# Mutating a minibinder against a bacterial flavodoxin-like protein

The target was a flavodoxin-like fold domain-containing protein from bacteria.

Target sequence: MNIAPSRRCCSSFPAGRRHPVGRHPNDVPVSTWPNSPEVGAYPADVVREQRRLDRATDLVLIFPVYWWSMPALLKGWIDRGFVNGWAFEVSPTSGLRPRLQALTTHLLPIAGADSGAYERHGYEKALRAQIEHGIVDYCGSRRGATEFIYESEQES

Starting minibinder: LPEPIFIGNPELDPEEARREAEESGRLISRVLMRIADRLFEIRVYRLPRSGLIYSEVEEIPAQ

Structure prediction before any mutation:
Amino acid sequence: MNIAPSRRCCSSFPAGRRHPVGRHPNDVPVSTWPNSPEVGAYPADVVREQRRLDRATDLVLIFPVYWWSMPALLKGWIDRGFVNGWAFEVSPTSGLRPRLQALTTHLLPIAGADSGAYERHGYEKALRAQIEHGIVDYCGSRRGATEFIYESEQES
Amino acid sequence: LPEPIFIGNPELDPEEARREAEESGRLISRVLMRIADRLFEIRVYRLPRSGLIYSEVEEIPAQ
Repeated sequence: MNIAPSRRCCSSFPAGRRHPVGRHPNDVPVSTWPNSPEVGAYPADVVREQRRLDRATDLVLIFPVYWWSMPALLKGWIDRGFVNGWAFEVSPTSGLRPRLQALTTHLLPIAGADSGAYERHGYEKALRAQIEHGIVDYCGSRRGATEFIYESEQES
Repeated sequence: LPEPIFIGNPELDPEEARREAEESGRLISRVLMRIADRLFEIRVYRLPRSGLIYSEVEEIPAQ
């Protein structure tokens, strides 16, 4: 799985490739989790992305909608990076604690179908539920702007 | 240096995509996004050869 490196706002985003899959948080005993960074340490590329986000105020995700959701590589970036011990913490006594309160997340999905099709089938509602609620809210990040770009409705 | 981070289409090689966008890309949308007191222009292209969506971002200087 590959986590795509992000760049400063004035540059294009590279399509990152061939990063090793790191250890999963489930390899760490719950009683030591996540108070022991050596236990459950993640791959260097994952940590590098997390450190970039630790210094960021805003995250803007700009992506084509594939199969009504994120592209596989972007979803992989979320799966590998937004993990227990960084994006949230699991505690035996208090349950899940979100950790990304300092980050505001914005979404710019680019959809091939028109807005009417998305509304009729509930695709926009489902995408917002998965990403705005299921990822952004769940990890404690603040909601920024979400603007669907419907390619067939754009003026050239 | 606290900055916004923009994540685009991870399938693209950014140098190849930029060149294709300059040569033959079709501009789909130009979105202005205000983040705090800064303004960013996001330009989204359809690339005819690869068929992929490419985006780039430029900060618009303050007035």

All structures and effects on binding described here were predicted by a model, not measured in a laboratory.

## Trial 1: E3M/R26L

E3M/R26L ranked about level with the starting design, which remained the running best. On the binder's first strand, M3 gained backbone hydrogen bonding to target T57, while on the second, L26 gave up a salt bridge to target E151. The gain and loss may have offset each other.

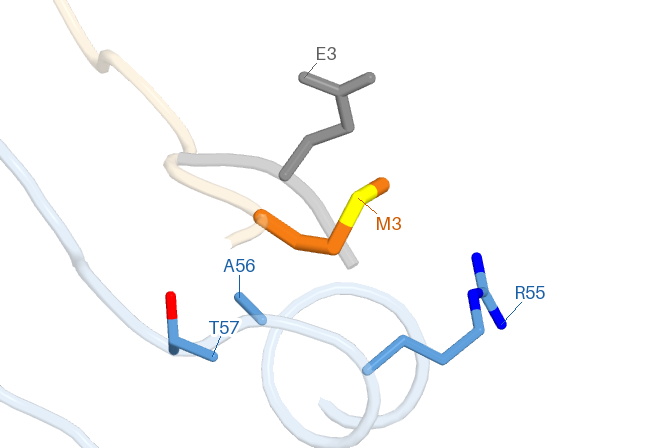
E3M near target R55, A56 and T57, with the old side chain in gray, the new one in orange and target residues in blue. In every panel, a dashed line is a polar contact in that particular model; the text goes by what most predictions agree on, which may be fewer bonds.

## Trial 2: L1N/S29A

Predicted binding was essentially unchanged by L1N/S29A, and the pair was dropped. At the binder's tip, N1 only grazed target R55. On the second strand, alanine rested against target I149 as serine had, suggesting that this contact did not need a hydroxyl.

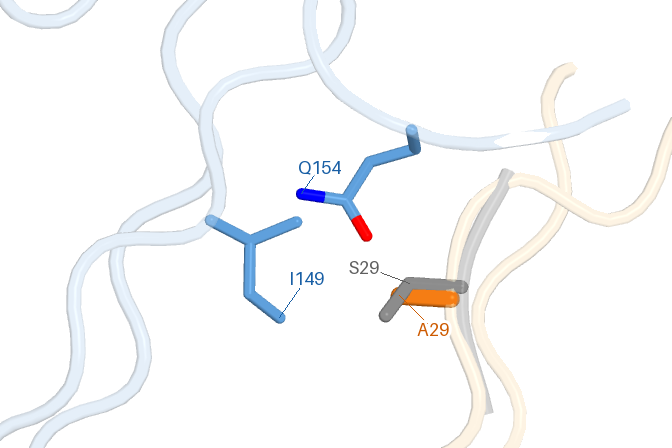
S29A beside target I149 and Q154.

## Trial 3: I5M/I42R

The calculation strongly disfavored I5M/I42R. On the binder's first strand, M5 kept its backbone hydrogen bonds and its contacts with target R52 and L53, but lost those with A56 and L59. On the third strand, R42 brought a charge among target I62, L108 and I149, a probably costly setting for arginine. Either mutation could have caused the decline.

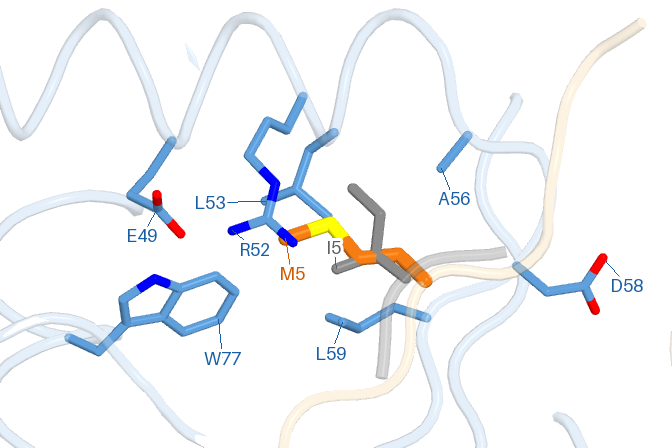
I5M among target residues including R52, L53, A56 and L59.

## Trial 4: P10L

P10L made predicted binding much stronger and became the running best. Proline in this binder loop had touched target L73, whereas leucine reached both L73 and L74 as the binder repositioned. The longer nonpolar side chain probably covered this helical patch better, though freeing the backbone from proline may also have helped.

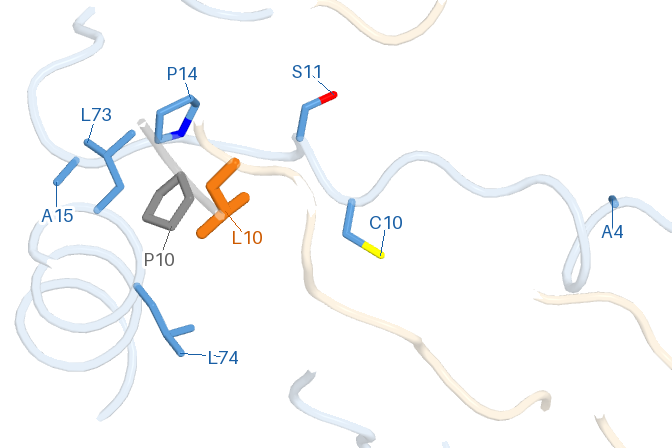
P10L with nearby target residues, including L73 and L74.

## Trial 5: I60V

I60V ranked alongside the running best and was not adopted. Neither residue at this position on the binder's fourth strand made lasting contact with the target, so removing a methyl group apparently cost little.

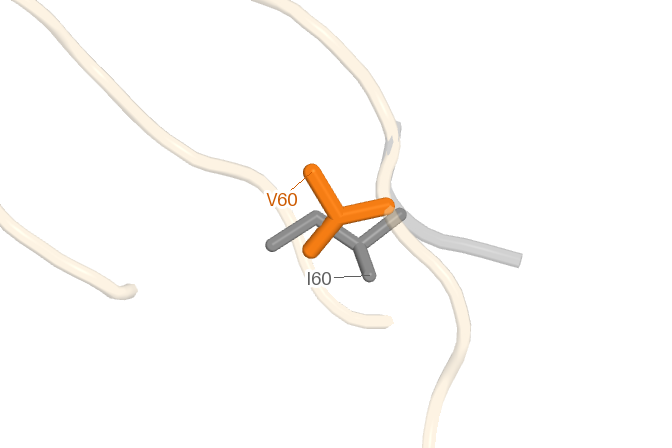
I60V, with no target residue near enough to draw.

## Trial 6: F6Y

F6Y was expected to reduce affinity. Both rings lay against target V60 from the binder's first strand, so the contacts left the cost of the added hydroxyl unexplained.

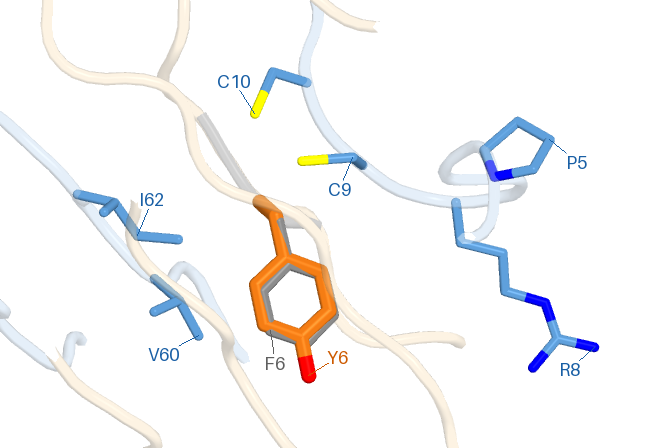
F6Y near target C9, V60 and I62.

## Trial 7: F6L/R26K

With F6L/R26K, the design ranked far lower. The binder's first strand slipped by one residue: L6 took over I5's place against target R52, L53 and A56, pairing with the backbone of D58 and V60. Binder K26, although still positive, lost the salt bridge to target E151. The two effects could not be separated.

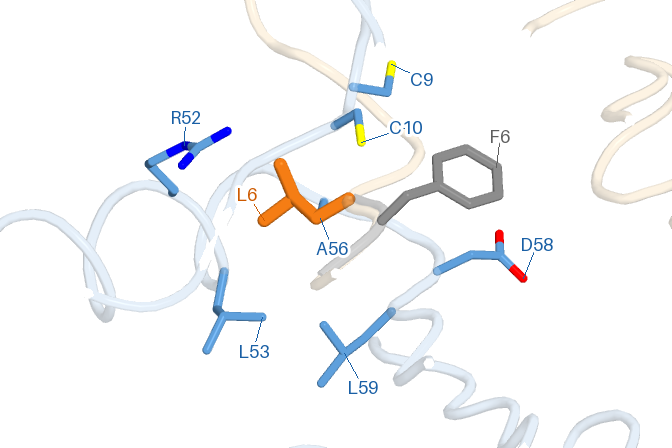
F6L with target residues including R52, L53, A56 and D58.

## Trial 8: F6L/I7T

Predicted binding was much weaker for F6L/I7T. This time binder L6 stayed by target V60 and also touched I62. Its neighbor T7 still reached target L61 and W77, but lost L59 and isoleucine's backbone pairing with V60 and I62. A small polar residue probably suited this hydrophobic site poorly, although F6L may have contributed.

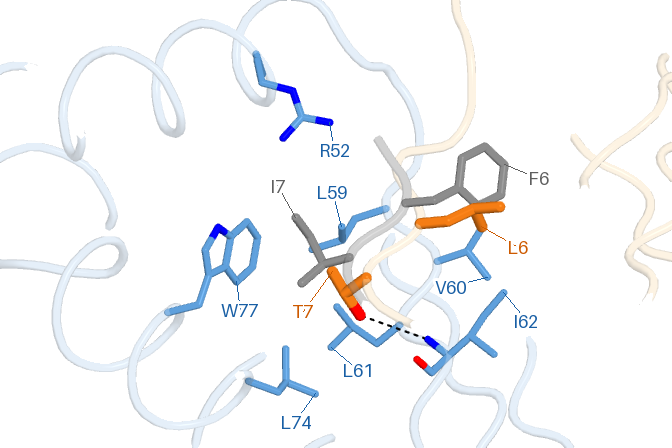
I7T and F6L among target L59, V60, L61, I62 and W77.

## Trial 9: I7N/L10I

I7N/L10I was disfavored by the calculation. Binder N7 preserved the backbone pairing but lost target L59 and W77. In the binder's loop, I10 touched target C10 and L73 but no longer L74. Both mutations gave up hydrophobic contacts, a plausible reason for the result.

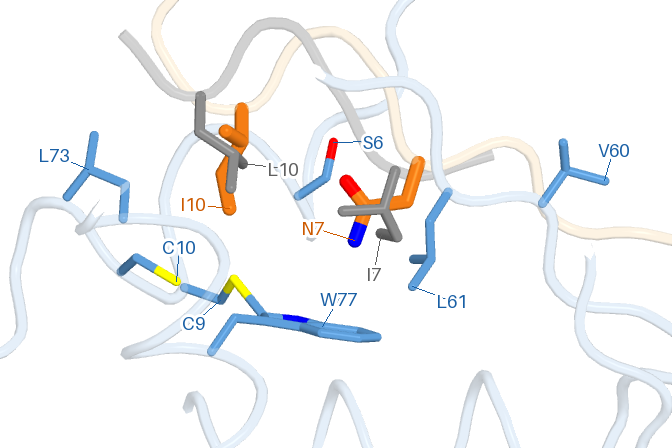
I7N and L10I near target C10, L61, L73 and W77.

## Trial 10: N9E/E58D

N9E/E58D ranked lower than the running best. Binder loop residue 9, previously almost free of the target, now met P64, P71 and L73 and formed hydrogen bonds. However, binder L10 lost target L73 and L74, which may have outweighed those gains. On the fourth strand, the shorter D58 withdrew from target S6.

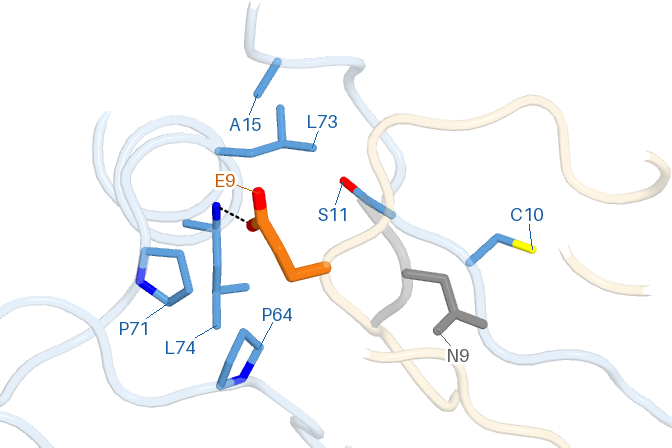
N9E with target residues including P64, P71, L73 and L74.

## Trial 11: P14T/E58H

The calculation was indifferent to P14T/E58H, so the running best stood. In the binder's helix, T14 lost a faint contact with target S11, and on the fourth strand H58 lost target S6. Neither contact seemed to matter much.

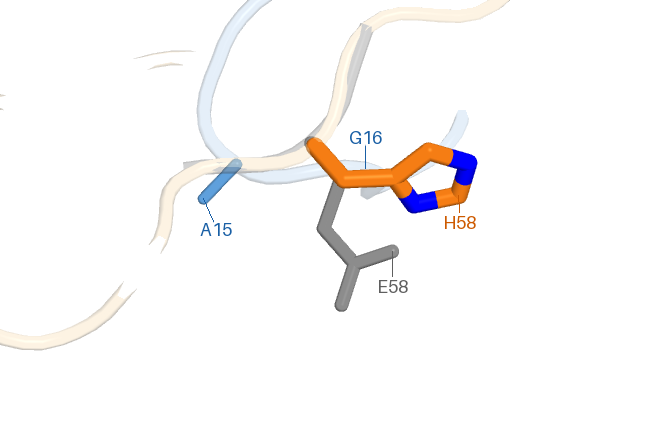
E58H near target A15 and G16, with the old binder overlaid on the new pose.

## Trial 12: F6P/L52K

F6P/L52K was expected to reduce affinity sharply. The binder docked differently, with P6 against target I62 instead of V60. Proline lacks a backbone NH and fits strands poorly, so it may have disrupted the first strand's pairing. On the fourth strand, K52 lost only a marginal contact with target Y66.

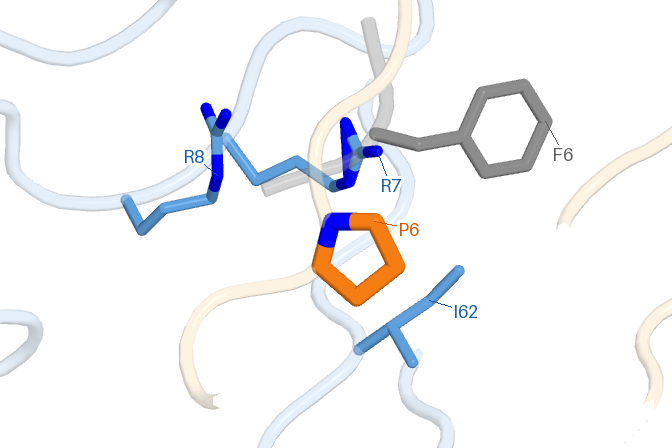
F6P near target R7, R8 and I62, with the old binder overlaid on the new pose.

## Trial 13: P4V/E58Y

P4V/E58Y ranked higher, and both mutations joined P10L in the running best. Binder P4 had only brushed target T57 and D58. Valine settled against D58 and made a backbone hydrogen bond to target H19, perhaps using the NH that proline lacked.

On the fourth strand, Y58 exchanged target S6 for G16, R17 and R18, plausibly because a broad ring could lie along that loop. Binder E3 also gained a salt bridge to target R55, and binder F6 met H19. Neither mutation was tested alone, so the credit belonged to the pair.

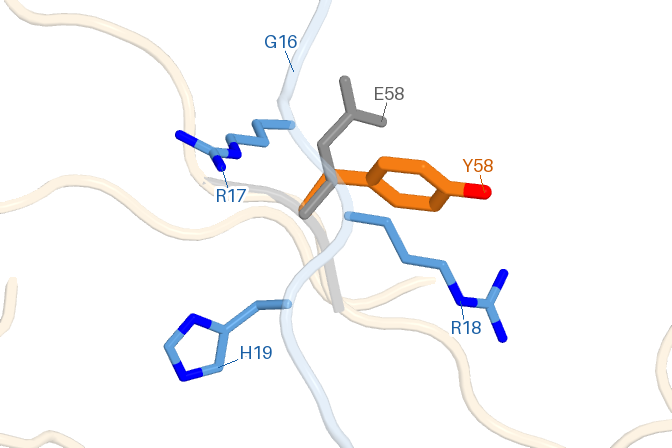
E58Y beside target G16, R17, R18 and H19, with the old binder overlaid on the new pose.

## Trial 14: E3W/L27E

Predicted binding became far weaker with E3W/L27E. The binder adopted a different placement, in which W3 leaned on target D58 without glutamate's salt bridge to R55 or its backbone bond to T57. On the second strand, E27 lost a slight contact with target S156. The missing salt bridge may have mattered, but so may the added charge.

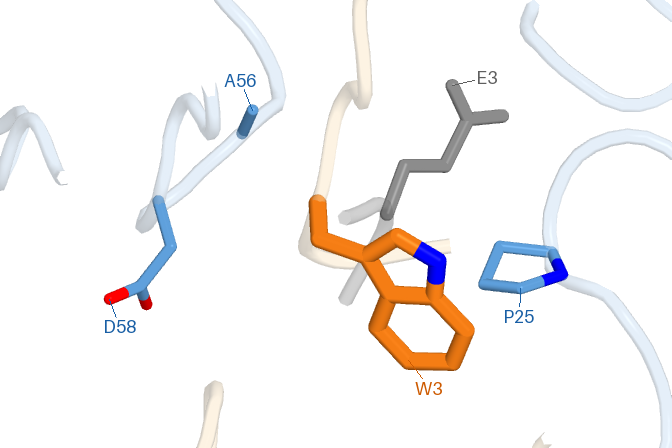
E3W near target P25, A56 and D58, with the old binder overlaid on the new pose.

## Trial 15: V44A

V44A left the ranking about the same and was not kept. On the binder's third strand, alanine scarcely reached target I110, where valine had rested. That contact appeared dispensable, or was offset by a new one between binder F6 and target I62.

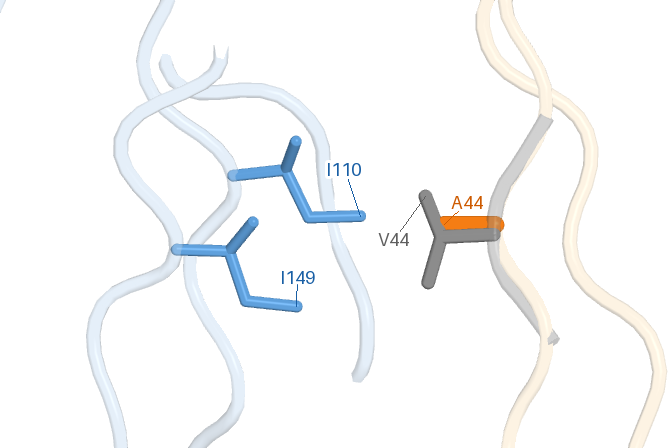
V44A beside target I110 and I149.

## Trial 16: L10Q

The calculation disfavored L10Q. Leucine in the binder's loop had contacted target R23, L73 and L74, while polar glutamine only skimmed L73. Binder V4 and F6 also lost target H19. This single mutation supported the idea that the leucine patch preferred a nonpolar partner.

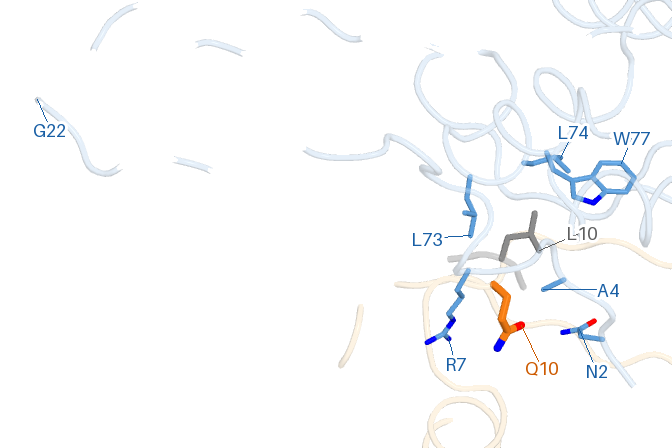
L10Q with target residues including L73, L74 and W77.

## Trial 17: L27R/Y54F

L27R/Y54F gave weaker predicted binding. Without its hydroxyl, F54 on the binder's fourth strand lost the hydrogen bond to target R18, while R27 lost leucine's light touch on target S156. Binder V4 and F6 again parted from target H19, suggesting a looser hold on that loop, though neither mutation was isolated.

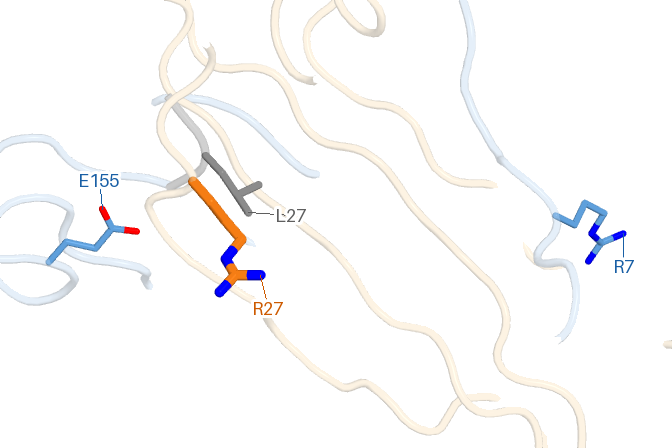
L27R near target R7 and E155.

## What the predictions favor for this target

The best design carried P4V/P10L/E58Y. It ranked far above the start, and its interface was predicted with confidence.

Final sequence: LPEVIFIGNLELDPEEARREAEESGRLISRVLMRIADRLFEIRVYRLPRSGLIYSEVYEIPAQ

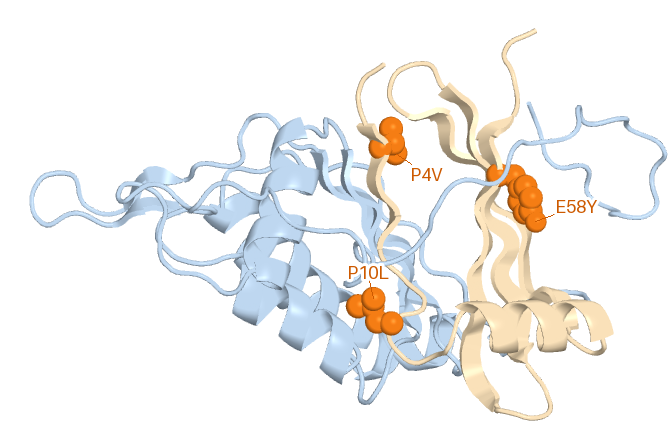
The final complex, with the target in pale blue, the binder in pale orange and the side chains of P4V/P10L/E58Y as orange spheres.

The predictions favor a binder whose first strand pairs with the target backbone from T57 to I62. They prefer isoleucine at binder position 5, against target L53, A56 and L59, and at position 7, against L59, L61 and W77, with phenylalanine between them. The clearest single gain came from leucine at binder position 10, covering target L73 and L74. Nonpolar binder residues V31, M33 and I42 continue the interface across the target's strands.

Around this core, the favored design holds the target's G16 to H19 loop with V4, Y54 and Y58, and pairs binder E3 and R26 with target R55 and E151. Evidence for these residues, as for I5, I7 and I42, came only from paired mutations.

The calculations argue against replacing binder F6, placing polar or charged residues at positions 7, 10 or 42, or pulling L10 from its patch. Trimming binder positions 29, 44 and 60 made little predicted difference in the designs where it was tried.